Designing a minibinder against the phosphocarrier protein HPr

How can a small helical protein cover exposed hydrophobic side chains while also satisfying the polar and charged groups around them? That is the problem posed by this site on the phosphocarrier protein HPr from Planctomycetaceae, and the binder facing it is an 80-residue minibinder. Every structure and every effect on binding described here comes from computation, not from experiment.

Target sequence: MLRRQVTVNMVEGLHVRPISMIVEVVNDNGCFVQIRYGNKQVEANSQLNLMLLAAPQGSELELLAEGEGAEQVLDHLENLFLTNFEVEGTTESEQVI

Starting binder: SVREIFFRIFEKYVEKIVKLAEEGNFEEAYKEAKKAVSDIKEEFEKRDDEDEEEYEEQAKEFLEFFKLIIKEIKELMENS

In silico complex, binder last:
Amino acid sequence: MLRRQVTVNMVEGLHVRPISMIVEVVNDNGCFVQIRYGNKQVEANSQLNLMLLAAPQGSELELLAEGEGAEQVLDHLENLFLTNFEVEGTTESEQVI
Amino acid sequence: SVREIFFRIFEKYVEKIVKLAEEGNFEEAYKEAKKAVSDIKEEFEKRDDEDEEEYEEQAKEFLEFFKLIIKEIKELMENS
């Protein structure tokens, strides 16, 4: 089982959009992913389960993944946390070519 | 702000849903999630011409979230 440490930097914490994005990434890849916060550890394929973490800004989470593609899923999720789930970066409005 | 209005609805229902789900009371959690959808739709109807676009954007985001919650709770009840 692979493990990654991430931090919740979003002002609203682990909320509506980050939760939805995590579930989508996990379900699209089909590997087994869990998120641990303190004494809570939940499967990351469920919006309800991720809501149960109730992780505010500043929370330190551990991502756990197992199975085919686990490293790639963890890399993807880690990048989402690093970018504060602003993946719609393709909408960088002042980008002129 | 419009987002703050919808986020207040979200917080009200999320706390109820989380508590009920932790207690294993999925039927009541399902009912609360459906109420959240109803309240979001009611709030959307309070929009005026000046804030219509922001209301549409925010209502869509929160409706999609609770619709997925409803689906998950329903699956949990079916798989129990």

Trial 1. The binder's F62, in helix 3, rests on the target's V16. Does F62H hurt binding? Result: No, it is predicted to help greatly, and the variant becomes the running best. H62 still meets V16. Elsewhere, binder I17 and I73 reach target M51 and L48 respectively, binder E22 trades target L52 for a salt bridge with K40, and binder V18 leaves M51. A smaller, more polar ring may let the helices settle differently.

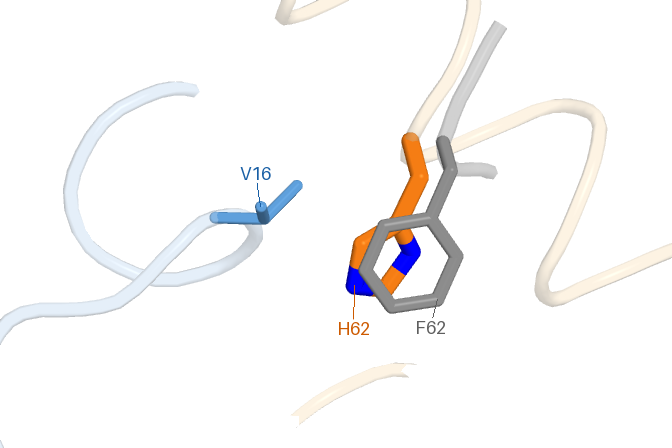
F62H beside target V16, with the old side chain in gray, the new one in orange and the target in blue. In every panel, a dashed line is a polar contact in that particular model; the text follows the consensus of the predictions, so the two can differ.

Trial 2. The binder's F7, in helix 1, lies against target E12 and H15. True or false: F7K would boost affinity. Result: False; predicted affinity goes down. K7 touches E12 without forming a salt bridge and loses H15, which suggests that a ring against the histidine is worth more than an added charge.

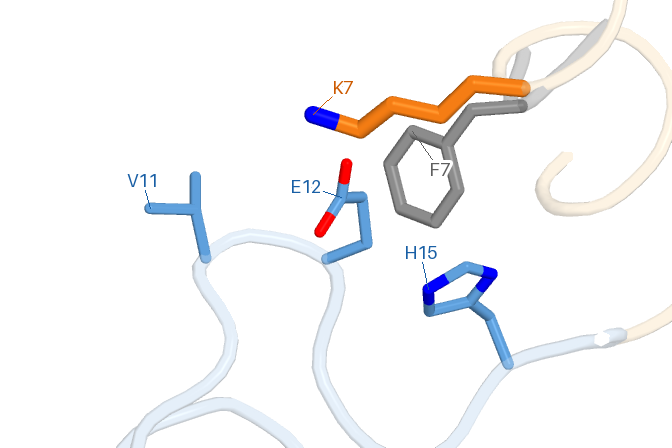
F7K with target V11, E12 and H15.

Trial 3. Binder E22, in helix 1, pairs with target K40, and binder H62 touches target V16. Does E22M+H62K bind more tightly than the running best? Result: No; predicted binding is far weaker. No reliable bound arrangement emerges. Methionine cannot keep the salt bridge, but either substitution could be responsible.

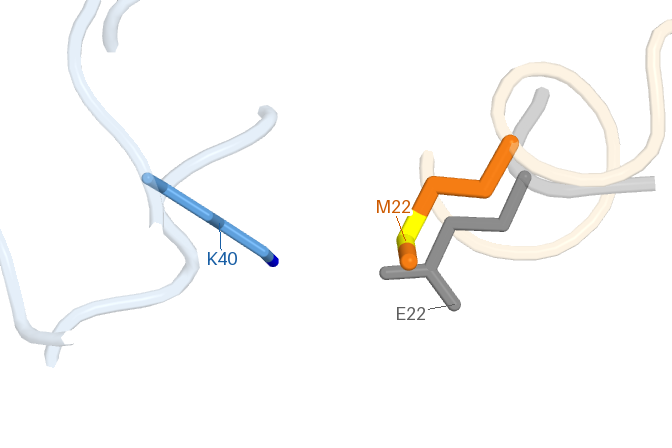
E22M near target K40, with the variant laid onto the earlier design's pose.

Trial 4. Binder F7 touches target E12 and H15, while L68, in the binder's helix 3, touches target Q47. Is F7H+L68Y worth synthesizing for tighter binding? Result: No, it is predicted to bind far worse. Both new side chains keep the old partners, so the contacts neither explain the loss nor assign it to one substitution.

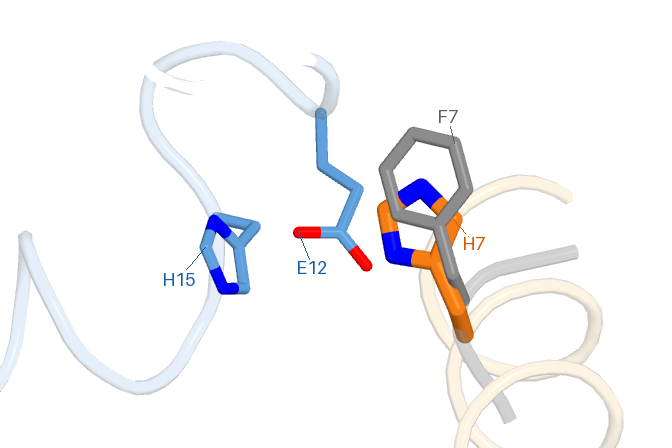
F7H with target E12 and H15.

Trial 5. Binder H62 sits against target V16. Should H62I be considered a gain-of-binding variant? Result: No, it loses binding in the prediction. I62 only grazes V16, so its branched shape may fit here less well than histidine's compact ring.

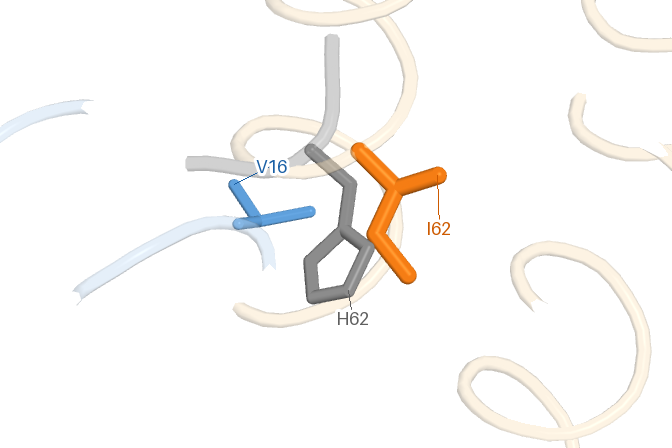
H62I next to target V16.

Trial 6. Binder V18, in helix 1, contacts target L52. Is V18W likely to make the binder stickier? Result: No, it is expected to be much less sticky. W18 still meets L52, but the salt bridge from binder E22 to target K40 disappears. The bulky indole may push this end of the helix out of place.

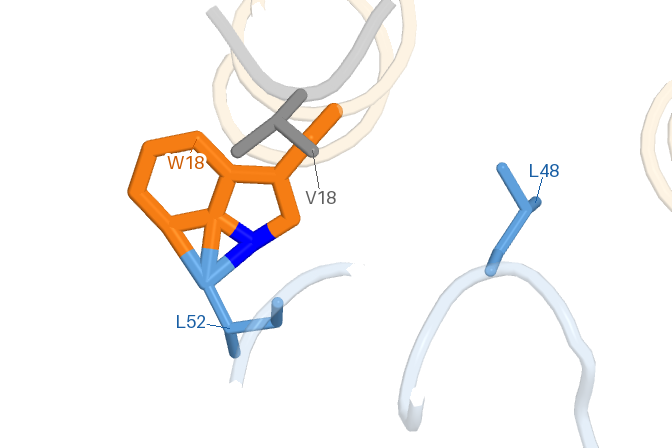
V18W with target L48 and L52, the old binder laid onto the new pose.

Trial 7. Binder F65, in helix 3, nestles among target V16, I19, Q47 and M51. Does F65L hurt binding? Result: Yes, modelled binding suffers. L65 keeps the same partners, and binder F66 now reaches M51. Leucine may fill the space less fully than a ring, though the contacts alone do not show this.

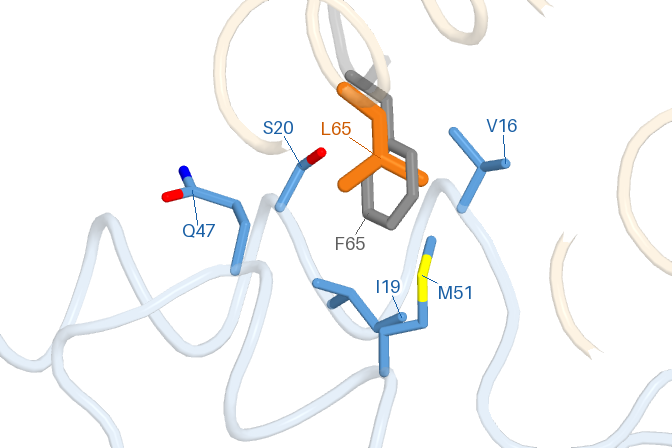
F65L among target V16, I19, S20, Q47 and M51.

Trial 8. Binder I17, in helix 1, rests on target M51, and binder E61, in helix 3, brushes target V16 and R17. True or false: I17L+E61D would raise affinity. Result: False; computed affinity stays about level, and neither substitution is kept. L17 holds M51, D61 brushes only V16, and binder A21 gains target L52. Both changes preserve side-chain chemistry, which may be why little shifts.

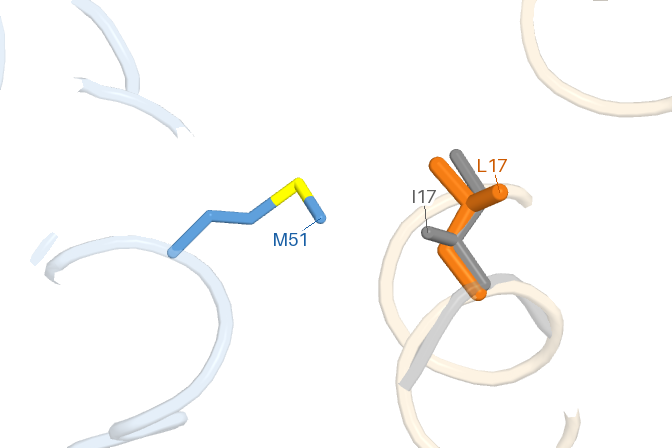
I17L beside target M51.

Trial 9. Binder F10, in helix 1, covers target H15 and V16. Does the F10L variant bind more tightly than the running best? Result: No; binding is predicted to be far weaker. The variant cannot be placed on the target with confidence, so its contacts are unknown. The broad ring may be needed to seat helix 1.

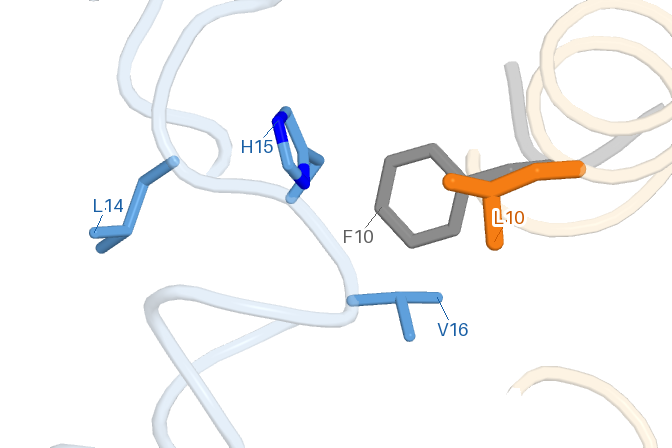
F10L with target L14, H15 and V16.

Trial 10. Binder V14, in helix 1, presses on target M51. Is V14A worth making if the goal is tighter binding? Result: Yes, predicted binding improves, and V14A joins F62H in the running best. A14 still touches M51, and binder F10 and V18 now reach it too. The smaller side chain probably lets its neighbours close around the methionine.

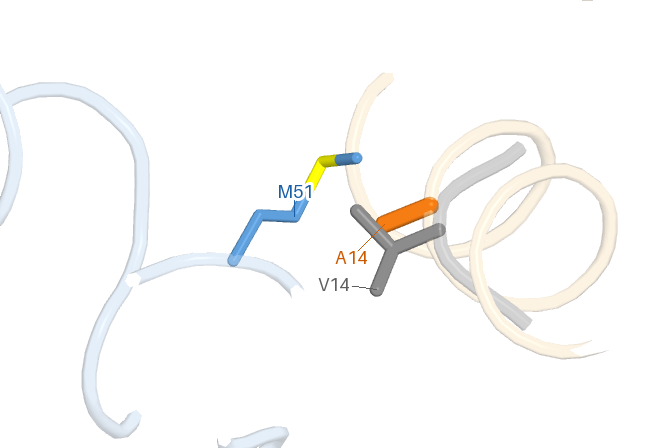
V14A against target M51.

Trial 11. Binder N25 lies in a loop and has no lasting contact with the target. Is N25D a gain-of-binding variant? Result: No, its predicted effect is neutral, and it is not kept. D25 also stays off the target, so the new charge presumably finds no partner there.

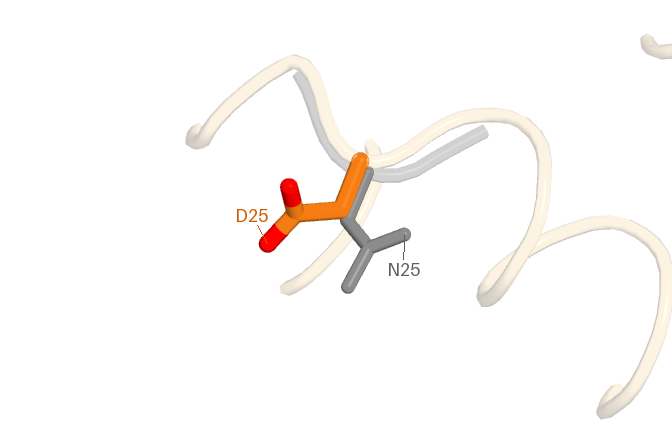
N25D, with no target residue close enough to draw.

Trial 12. The ring of binder F65 contacts target V16, I19, Q47 and M51. Is F65S likely to make the binder stickier? Result: No, it is modelled as far less sticky. S65 keeps V16 and hydrogen-bonds to Q47 but loses I19 and M51. Binder E61 and I73 also let go of target V16 and L48. The new hydrogen bond apparently cannot replace so much hydrophobic packing.

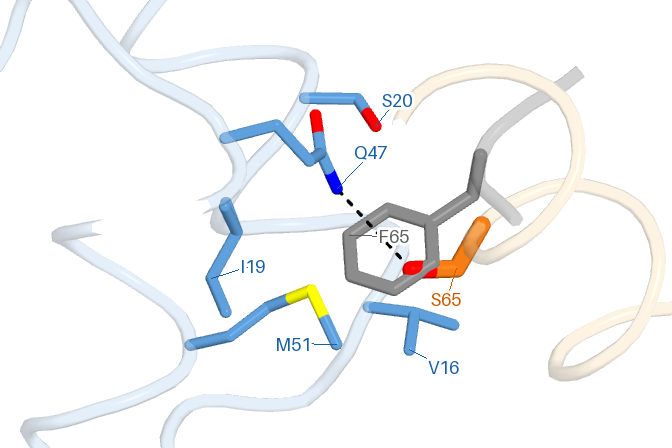
F65S among target V16, I19, S20, Q47 and M51.

Trial 13. In the binder's helix 1, I17 touches target M51, and V18 touches target M51 and L52. Does I17V+V18I hurt binding? Result: No, predicted binding is essentially unchanged, and the running best stands. Both positions keep their partners, suggesting tolerance for this small exchange of aliphatic bulk.

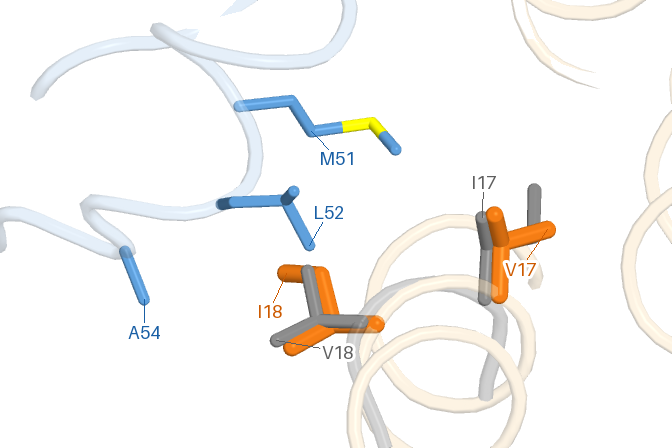
I17V+V18I with target M51, L52 and A54.

Trial 14. Binder F66, in helix 3, makes no consistent target contact. True or false: F66W would boost affinity. Result: False; predicted affinity stays about level, so F66 remains. W66 reaches target M51 while binder V18 loses it, and the gain and loss may cancel.

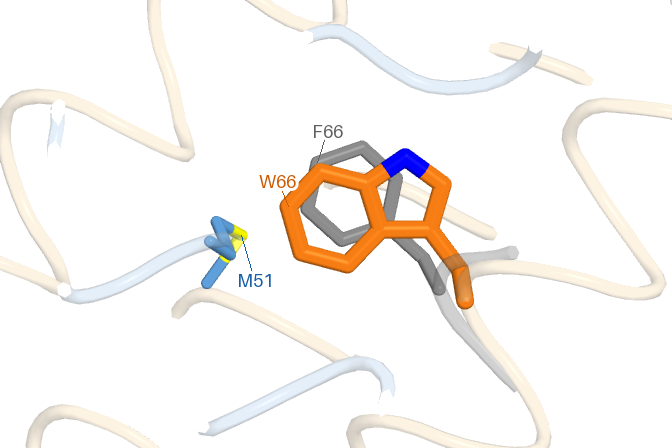
F66W beside target M51.

Trial 15. Neither binder D48, in a loop, nor binder L63, in helix 3, steadily touches the target. Does D48P+L63V bind more tightly than the running best? Result: No, computed binding is essentially unchanged, and the pair is dropped. The new residues also stay clear of the target, which probably explains the indifference.

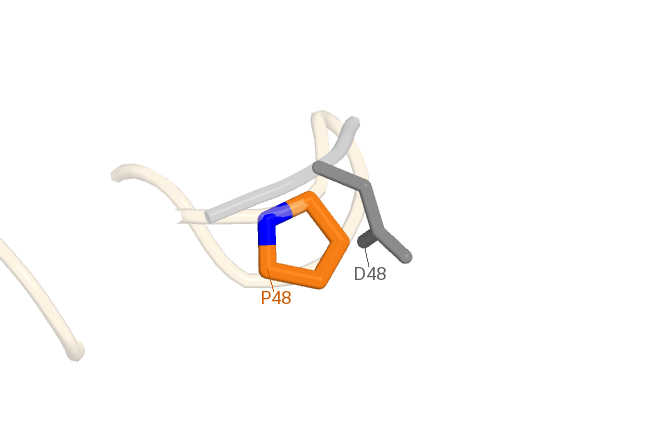
D48P, with no target residue near enough to show.

Trial 16. Binder F7 still lies on target E12 and H15. With V14A now in place, is F7K worth synthesizing? Result: No, it is expected to bind worse. As in trial 2, K7 keeps E12 and loses H15, which supports the inference that the ring's packing matters.

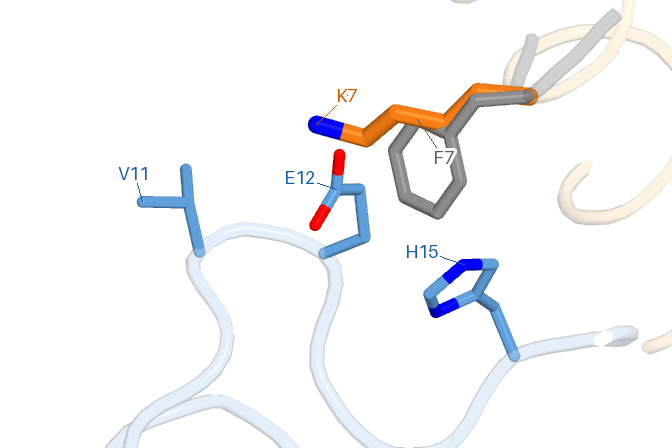
F7K beside target V11, E12 and H15.

Trial 17. Binder S38, in helix 2, has no stable target contact. Should S38A count as a gain-of-binding variant? Result: No, it is predicted to be neutral and is not carried forward. Alanine generally favors helices, but A38 adds nothing to the interface.

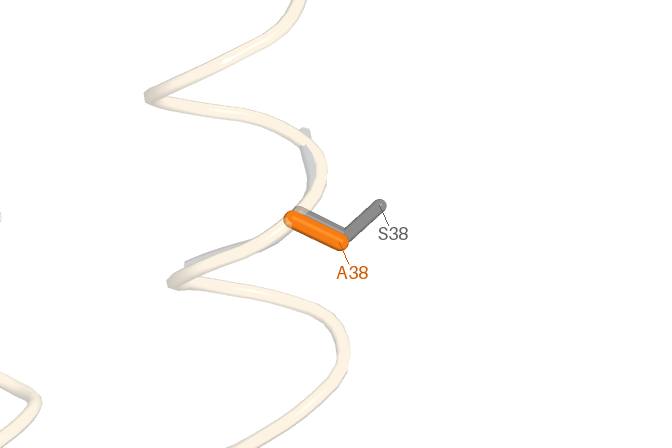
S38A, with no target residue within drawing range.

Trial 18. Binder E72, in helix 3, lies against target S46 and L48 and hydrogen-bonds to S46 and the backbone of Q47 and L48. Is E72M likely to make the binder stickier? Result: No, it is predicted to be far less sticky. The modelled complex is too uncertain to read, but methionine lacks the oxygens that accept those hydrogen bonds, a plausible cause.

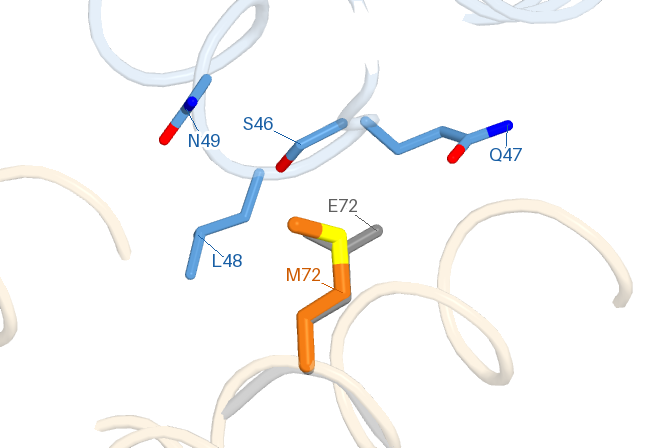
E72M near target S46, Q47, L48 and N49, with the variant laid onto the earlier design's pose.

Trial 19. Binder I5, in helix 1, has no lasting target contact, while binder E72 hydrogen-bonds to target S46 and the backbone of Q47 and L48. Does I5P+E72Q hurt binding? Result: No, it helps in the prediction, and both substitutions enter the running best. Q72 keeps the backbone bonds and the packing on S46 and L48, and exchanges the hydrogen bond to S46 for one to Q47. Binder L76 now reaches target L48, while P5 stays off the target. An amide that both donates and accepts hydrogen bonds may suit this spot, but neither substitution is tested alone.

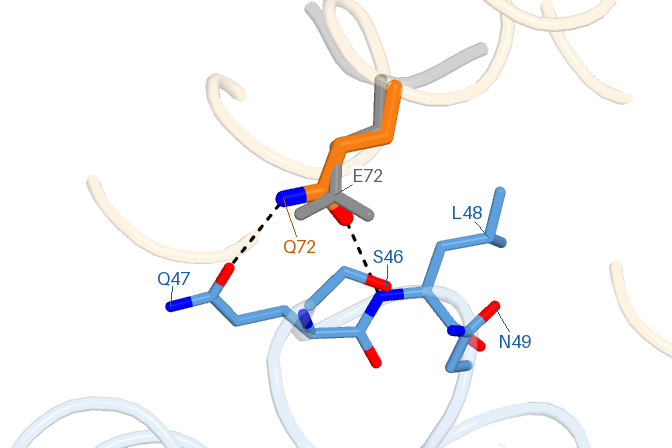
E72Q with target S46, Q47, L48 and N49.

The best design overall carries I5P+V14A+F62H+E72Q. It is predicted to bind far better than the starting binder, and its interface is modelled with confidence.

Final binder: SVREPFFRIFEKYAEKIVKLAEEGNFEEAYKEAKKAVSDIKEEFEKRDDEDEEEYEEQAKEHLEFFKLIIKQIKELMENS

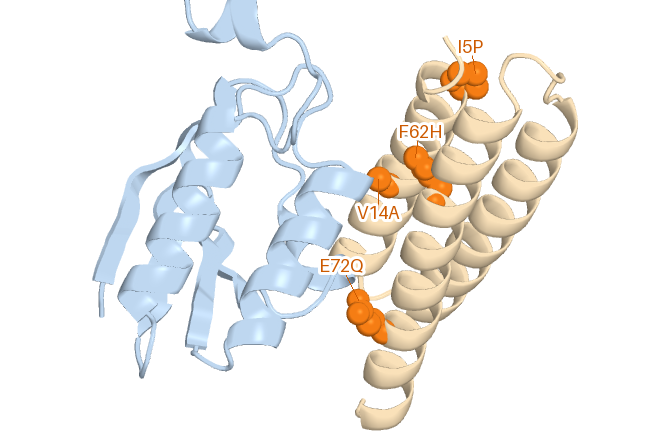
The whole final complex, with the target in pale blue, the binder in pale orange and the side chains that differ from the start as orange spheres.

What does this target want from a binder? The predictions favor a hydrophobic face on helices 1 and 3, anchored by aromatic rings: binder F7 on target E12 and H15, binder F10 on target H15, V16 and M51, and binder F65 among target V16, I19, Q47 and M51. They favor a small residue at binder position 14, facing target M51, with modest aliphatic side chains at 17 and 18. The binder's L68, I69, I73 and L76 extend the packing over target Q47 and L48.

Around this core, the predictions favor histidine at binder position 62 over phenylalanine or isoleucine, and a side chain at 72, such as glutamine or glutamate, that can hydrogen-bond to the target backbone at Q47 and L48. Salt bridges from binder R3 to target E12 and from binder E22 to target K40 complete the modelled interface, though no trial isolates their worth.

The predictions argue against shrinking the rings at binder positions 10 and 65, and against lysine at 7, tryptophan at 18 or methionine at 72. Variants changed only away from the interface leave predicted binding about where it is.